# Fitting a nanobody to a helical face of VapC

How can one binder cover exposed hydrophobic side chains while also satisfying the polar groups beside them? This site on ribonuclease VapC from Nitrospirillum amazonense poses that problem. Its helices mix phenylalanine, leucine and isoleucine with glutamine, and a short loop offers backbone groups for hydrogen bonding.

Target sequence: MLTARRLYVDANIIIYFFKAGGVLQQKAIEAFSYAQANRIPLITSELTVAECLFGPHKAGNQALVEGYRQLFHELGIFQLVPIKLQTIEAAARLGAHHQIKLMDALHVATAIEAGCDSLLTNDLKIRAGVDVQIIQFSGL

Starting nanobody: QVQLQESGGGLVQPGGSLRLSCAASGDISSIFLMGWYRQSPGKQRELVATINFAGITDHVYSVKGRFTISRENAKNAWYLQMNSLKPEDTGVYYCHALDKGMRESWGQGTQVTVSS

Computed backbone of the complex, before any changes:
């Protein structure tokens, strides 16, 4: 059960939802359907768009590229938050303080900027102190 | 809003084949993910296969290579071709649709029985 008011979703969970199949896809569908039923906004960032598109572009998979573009630009399932310079600077401070990878810190800083109380991830190493609750996808 | 009706279930011997069909009607323009689930006796309903609006398919490991999901947009229909059926595939099969608002629609289910 998700106990979130505003939920930031990282790229891996969106990838599971879109194409992973099996248990991972089923769990992602259940999580997002629960959020909708309980009026929990699903938030992500422009950074997440890049993460979802990178693999398909490397593979030359234009159908998947167009699918992700429609998911983010046309379907309205996720609210996209832009990445501002002040958020990037906050990420550098946060990442150094919590001893986490800069990319993870960017996601956490963006979640904080967007007013998210929770961040849904499959990354066991991500940490945010008390500013954002980390919800592990594997524990759902 | 969206109504789903399955067909094509039945009794078949191990190694046999069945083709399940799901016909969609109602407010179908917002559907972006289609799937098939199954529920074996005494177990939870589990995802079997999906096809999204971009035509990308996925199948659970236990059916990969044996089952194939497909869609026919002109008929607003999805199919599950089930080959090399095993007794473990026995259960009620449900078609499933997910719309842009993350609202789920389910069919009533069709029985598939694989038995000698």
């Amino acid at each position: 059960m998700l106990t979130a008011r505003r939920l930031y979703v990282d790229a891996n969970i969106i990838i599971y939802f879109f194409k992973a199949g099996g248990v991972l896809q089923q769990k992602a569908i259940e999580a997002f359907s629960y959020a909708q039923a309980n009026r929990i906004p699903l938030i992500t960032s422009e950074l997440t768009v890049a993460e979802c598109l990178f693999g398909p572009h490397k593979a030359g998979n234009q159908a998947l590229v167009e699918g992700y573009r429609q998911l983010f630009h046309e379907l309205g399932i996720f609210q996209l938050v832009p990445i501002k310079l002040q958020t990037i600077e906050a990420a550098a401070r946060l990442g150094a303080h919590h001893q986490i990878k800069l990319m993870d810190a960017l996601h956490v800083a963006t979640a904080i900027e967007a007013g998210c109380d929770s961040l849904l991830t499959n990354d066991l190493k991500i940490r945010a102190g008390v500013d954002v609750q980390i919800i592990q996808f594997s524990g759902l | 809003q969206v109504q789903l009706q399955e067909s094509g279930g039945g009794l078949v011997q191990p190694g046999g084949s069945l083709r399940l069909s799901c016909a969609a009607s109602g407010d179908i323009s917002s559907i972006f993910l289609m799937g098939w689930y199954r529920q074996s006796p005494g177990k939870q309903r589990e995802l079997v296969a999906t096809i999204n609006f971009a035509g990308i398919t996925d199948h659970v490991y236990s059916v990969k290579g044996r089952f194939t999901i497909s869609r026919e947009n002109a008929k607003n229909a999805w199919y599950l071709q089930m080959n090399s059926l095993k007794p473990e595939d026995t259960g009620v099969y449900y078609c499933h649709a997910l719309d842009k608002g993350m609202r789920e629609s389910w069919g009533q289910g069709t029985q598939v029985t694989v038995s000698s």

Residues are numbered sequentially along each chain, without an antibody numbering scheme. All structures and binding outcomes here are computed rather than measured.

At the start, the nanobody's CDR1 and CDR3 loops meet target F17, I29, L75 and I77. CDR2 lies against target F18 and its surroundings, while the framework contacts target Q25 and Q26. Each candidate is made from, and compared with, the best design so far.

## CDR1 and the neighbouring loops

What does L33M do in CDR1? It is predicted to be beneficial and is carried forward. Leucine rests against target I29, whereas methionine lightly touches target F17, F18, Q25 and I29. Its flexible chain may fit this space more comfortably, but the contacts give no clear explanation, especially as binder N52 loses its hydrogen bond to the target F18 backbone.

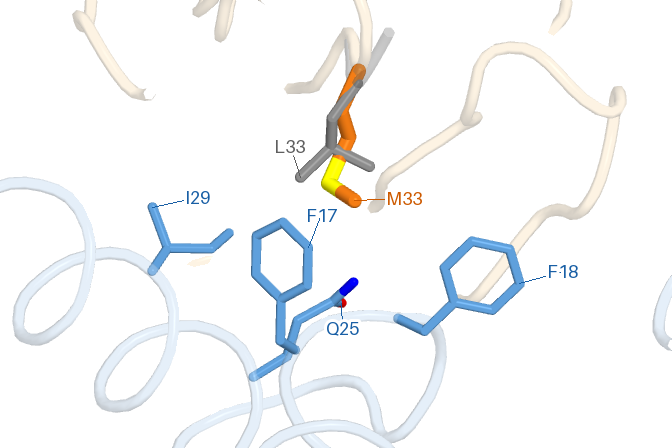
L33M is shown with the old side chain in gray, the new one in orange, and target F17, F18, Q25 and I29 in blue. Here and below, any dashes link polar atoms that lie close in one sampled model; the text counts only contacts that most of the models share.

How do F53S in CDR2 and G101S in CDR3 fare together? The pair is predicted to be neutral and is not kept. Binder position 53 trades packing against target F18, G67, Q70 and L75 for a hydrogen bond to Q70, while position 101 still only grazes target Q36. Elsewhere, binder F32 and N52 gain contacts while D58 and M102 lose hydrogen bonds, so the effects may cancel.

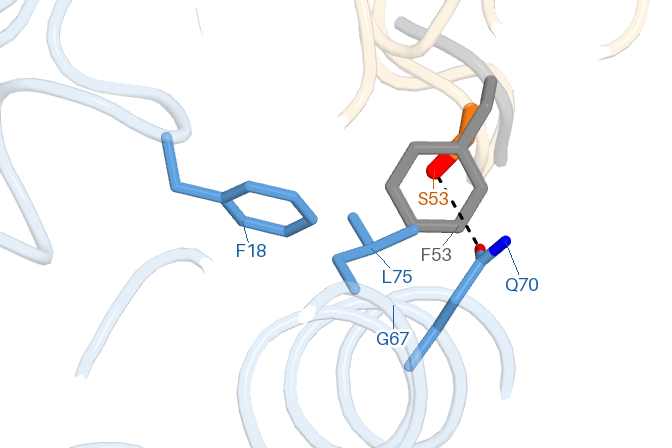
F53S is shown with target F18, G67, Q70 and L75.

What follows from M102D in CDR3? This change is predicted to be strongly deleterious. Methionine nestles among target F17, F32, Q36 and I77, with its backbone hydrogen-bonded to target S33. The aspartate candidate cannot be placed reliably, so its contacts are unknown. A short, charged side chain is probably a poor match for such a largely hydrophobic patch.

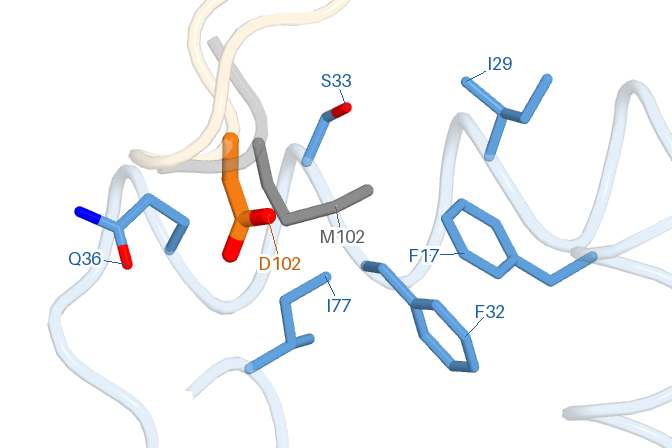
M102D is laid onto the earlier design's pose, beside target F17, I29, F32, S33, Q36 and I77.

## CDR2 and the edge of CDR3

What about F53N alone? The prediction is neutral, and phenylalanine stays. The ring's packing against target F18, G67, Q70 and L75 gives way to a faint touch on Q70. Those contacts apparently contribute less than their extent suggests.

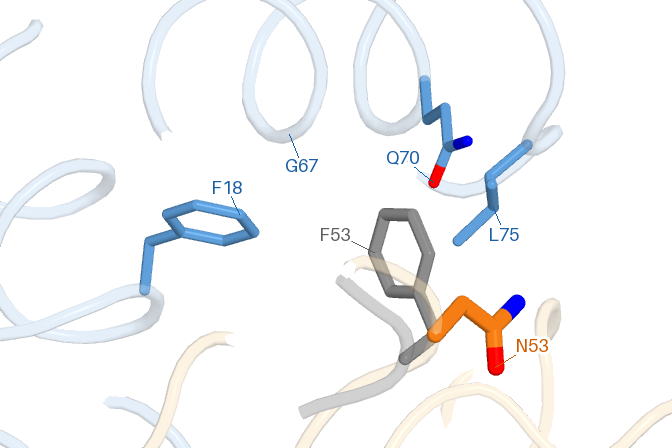
F53N appears with target F18, G67, Q70 and L75.

Does adding a methyl group through G101A matter? It is predicted to be neutral, so glycine remains. Both residues merely brush target Q36, leaving the methyl little to engage. Binder D58 gains packing against target A20 without evident benefit.

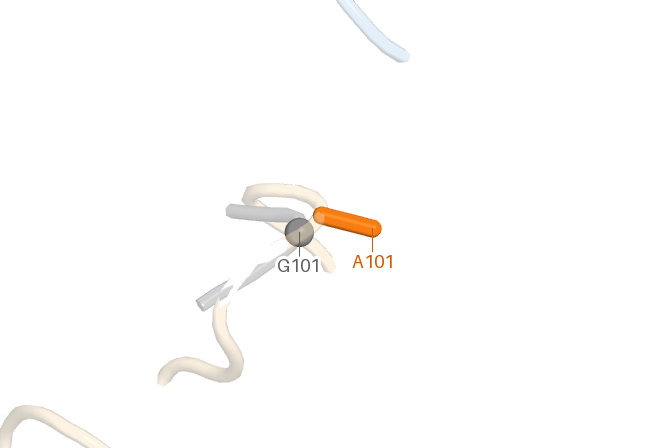
G101A is shown, with no target residue close enough to draw.

What happens when I56L moves a side-chain branch in CDR2? The change is predicted to be neutral and is set aside. Leucine keeps isoleucine's contacts with target F18 and L64 and adds A63, while binder D58 loses its hydrogen bond to the target G21 backbone. Either aliphatic shape seems acceptable here.

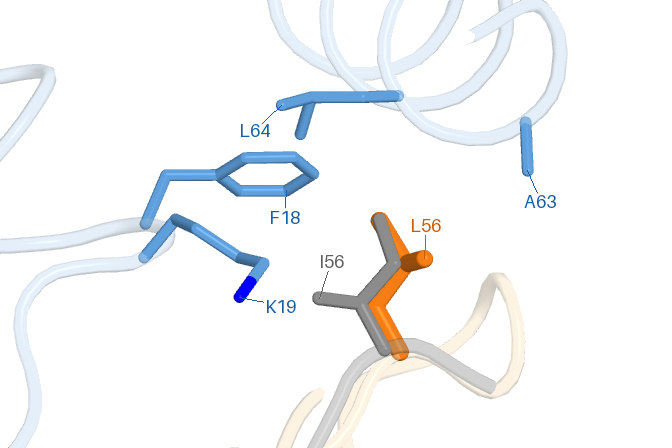
I56L is drawn beside target F18, K19, A63 and L64.

How does a candidate with F32W in CDR1 and D58Y in CDR2 compare? It is predicted to be strongly deleterious. Tryptophan retains packing against target F17 and L75 and also reaches L71. Tyrosine lies against target A20 and G21 but lacks aspartate's hydrogen bonds to their backbone, and binder L47 loses its packing against target Q25. Lost polar contacts or added bulk could be responsible, but neither change is tested alone.

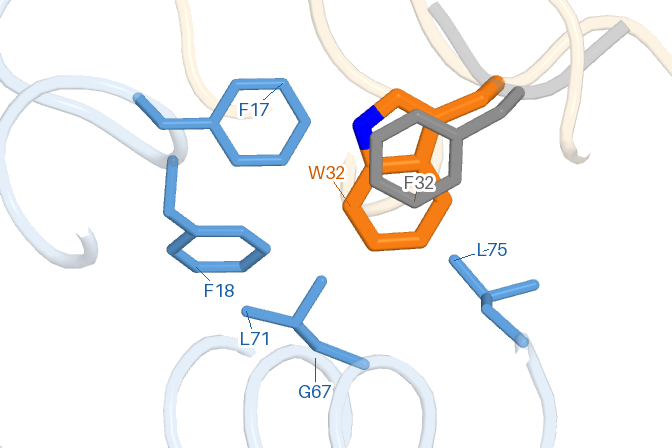
F32W is shown among target F17, F18, G67, L71 and L75.

What does the ring introduced by G101F do? Its predicted effect is neutral, and it is not adopted. Like glycine, phenylalanine scarcely reaches target Q36, suggesting that this side chain lies outside the packed interface. Binder N52 regains its bond to the target F18 backbone, while binder K100 loses its packing against target L75.

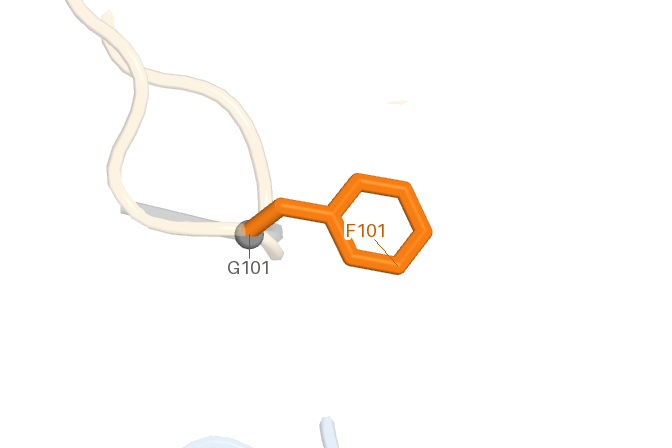
G101F appears with no target residue near enough to include.

What comes of exchanging an acid for an amide with D58N? This is predicted to be beneficial, and it joins L33M in the best design so far. Packing against target K19 and G21 persists, while the hydrogen bonds move from the backbone of target A20 and G21 to that of F18 and K19. Asparagine can donate hydrogen bonds to carbonyls and costs less to withdraw from water than aspartate, which plausibly suits this stretch of backbone.

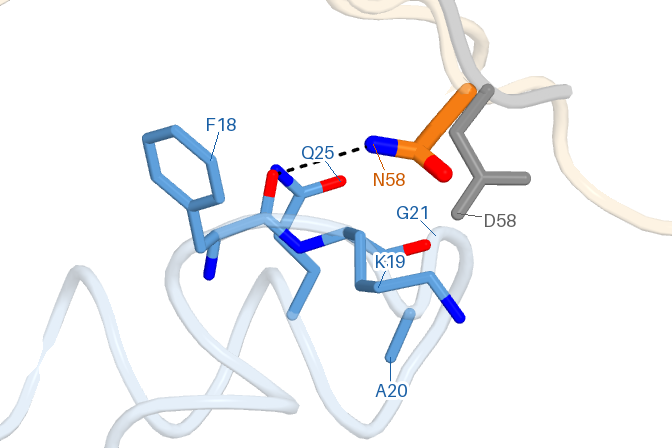
D58N is shown with target F18, K19, A20, G21 and Q25.

How does F53V fare in this background? Valine is predicted to be neutral and is not retained. It only skims target Q70, giving up the ring's packing there and against F18, G67 and L75. As with serine and asparagine, the design seems to manage without the ring.

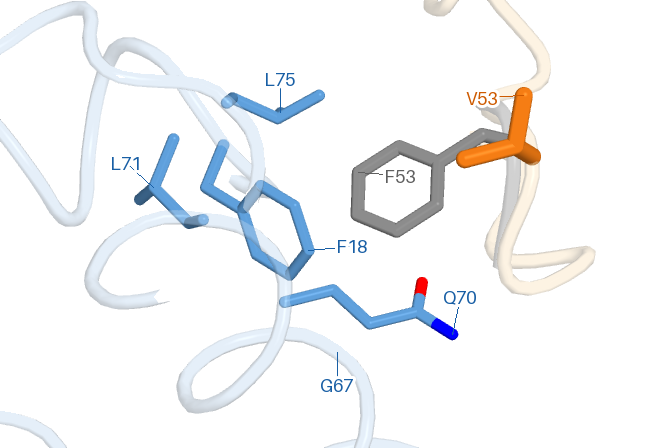
F53V is drawn with target F18, G67, Q70, L71 and L75.

## Around target F17 and the I29 helix

What do H96K and L98I do together in CDR3? They are predicted to be strongly deleterious. Binder position 96 hardly touches target I29 before or after, while position 98 keeps I29 but loses target F17. Binder M33 also loses F17, and framework Y37 and R45 lose their contacts with target Q26. Despite some gains at binder M33 and N58, the wider interface appears disturbed, whether by the new charge, the altered branching or both.

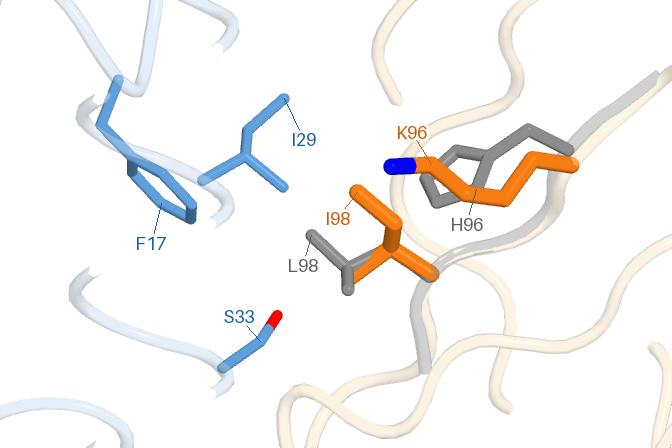
L98I and H96K are shown with target F17, I29 and S33.

What if F32A removes the ring in CDR1? The outcome is predicted to be neutral, and the binder keeps phenylalanine. Packing against target F17, L75 and I77 shrinks to a light touch on L75. New packing may compensate, as binder M33, F53 and N58 reach target I29, L71 and A20, respectively.

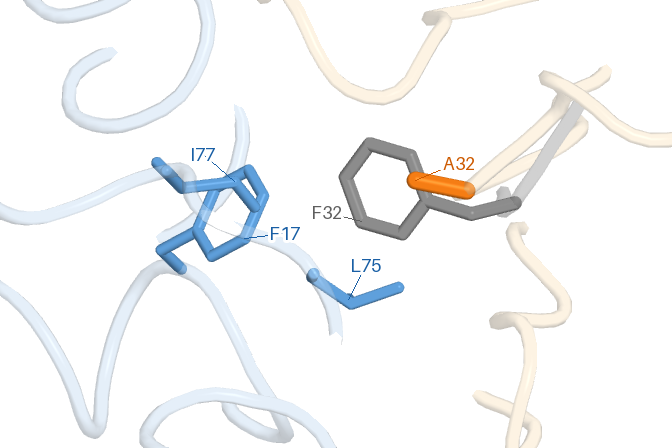
F32A appears beside target F17, L75 and I77.

Does the negative charge of G101E make a difference? Glutamate is predicted to be neutral in effect, leaving the best design so far unchanged. Contact with target Q36 remains marginal, and the charge probably stays in water.

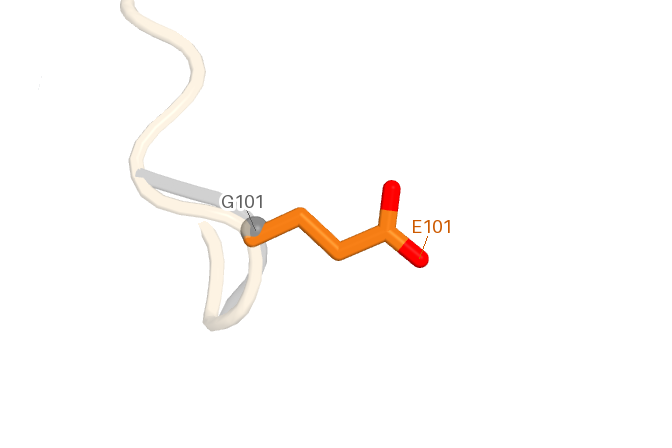
G101E is shown, with no target residue within drawing range.

How does G101L combine with E104Y? The prediction is strongly deleterious. Leucine, like glycine, just grazes target Q36, while tyrosine keeps glutamate's packing against target S33 and adds I29. These contacts do not explain the loss. The tolerance of binder position 101 to other changes casts suspicion on the bulky tyrosine, though this remains an inference.

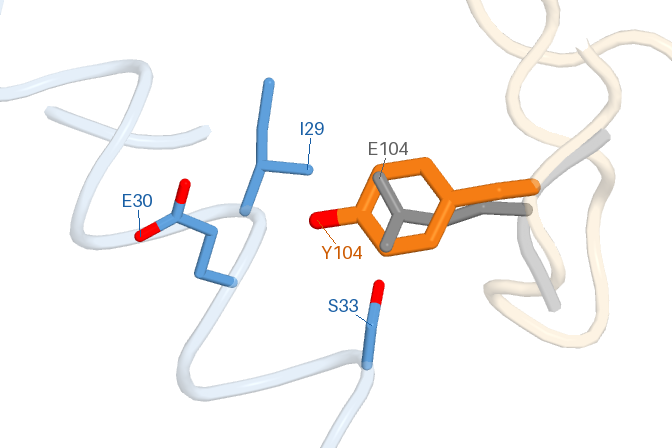
E104Y is drawn with target I29, E30 and S33.

## The CDR2 and CDR3 sides of the site

What is the effect of N52A with E104Q? Together they are predicted to be beneficial, and both are carried forward. Alanine reduces asparagine's packing against target F18 to a slight touch, and glutamine sits against target S33 as glutamate does. Binder I56 gains packing against target K19, and binder N58 exchanges its bond to the K19 backbone for bonds to the target K19 and Q25 side chains, though binder M33 loses target F17. A smaller residue may let CDR2 settle differently, or removing a charge may help, but the contributions cannot be separated.

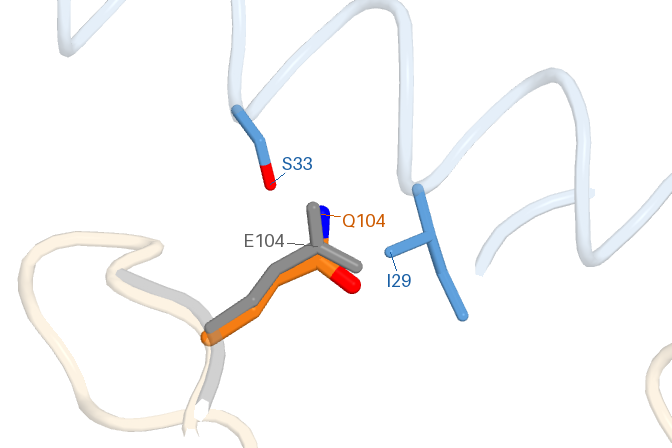
E104Q is shown beside target I29 and S33.

What happens with L98T and M102Y? This pair is predicted to be strongly deleterious, and no dependable bound arrangement emerges. Beforehand, binder L98 covers target F17 and I29, and binder M102 meets target F17, F32, Q36 and I77. Threonine may be too short and polar, or tyrosine too large and rigid, to take over these roles.

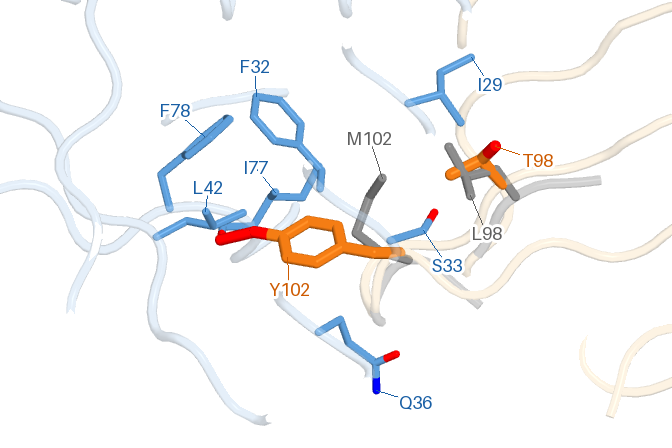
M102Y and L98T appear with target I29, F32, S33, Q36, L42, I77 and F78.

How does N58H fare in CDR2? Histidine is predicted to be deleterious, so asparagine stays. The ring still contacts target K19 and G21, but the hydrogen bonds to the target F18 backbone, K19 and Q25 disappear. Binder I56 also loses its packing against K19. Histidine can form hydrogen bonds, but its geometry apparently cannot reproduce the amide's network.

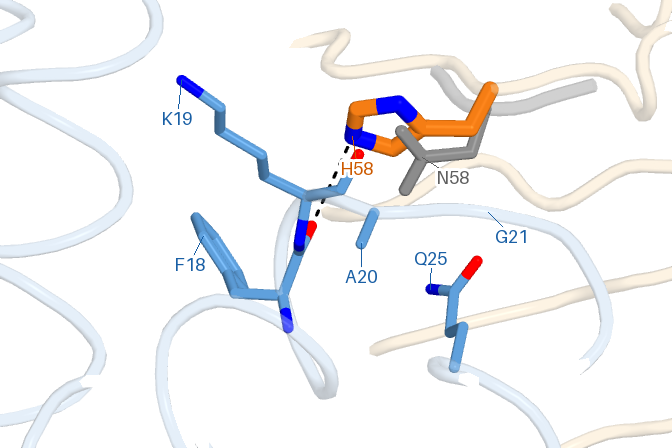
N58H is shown with target F18, K19, A20, G21 and Q25.

## The whole interface

The best design overall carries L33M, N52A, D58N and E104Q. Together these changes are predicted to be strongly beneficial relative to the start, and the interface is modelled with confidence.

Final nanobody: QVQLQESGGGLVQPGGSLRLSCAASGDISSIFMMGWYRQSPGKQRELVATIAFAGITNHVYSVKGRFTISRENAKNAWYLQMNSLKPEDTGVYYCHALDKGMRQSWGQGTQVTVSS

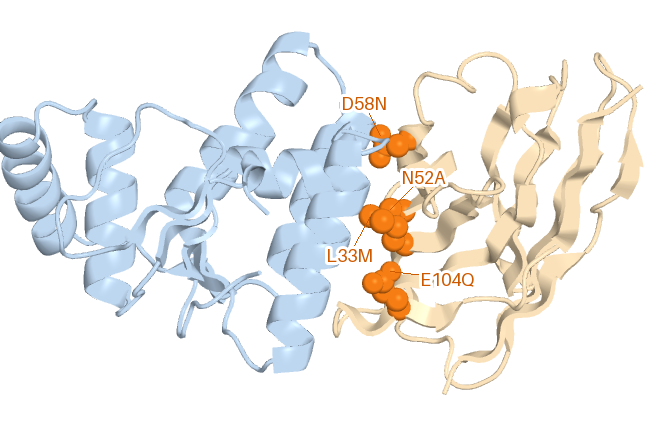
The final complex shows the target in pale blue and the binder in pale orange, with side chains that differ from the start as orange spheres.

The predictions favor keeping hydrophobic L98 and M102 on the binder to cover the patch around target F17, with the most direct evidence for M102. Beside target F18, K19 and Q25, they favor a compact, uncharged amide at binder position 58. They also favor methionine over leucine at binder position 33, and A52 with Q104 as a pair. Framework Y37, R45, L47 and T50 hold target Q25 and Q26 in the final model, although no candidate changes them.

Binder position 56 accepts isoleucine or leucine, positions 53 and 101 tolerate varied side chains, and position 32 tolerates alanine. The changes to avoid, by these predictions, are aspartate at 102, histidine at 58, and the pairs F32W/D58Y, H96K/L98I, G101L/E104Y and L98T/M102Y. Overall, the predictions favor intact hydrophobic packing by CDR3 and well-matched hydrogen bonds from CDR2 over simply adding bulk.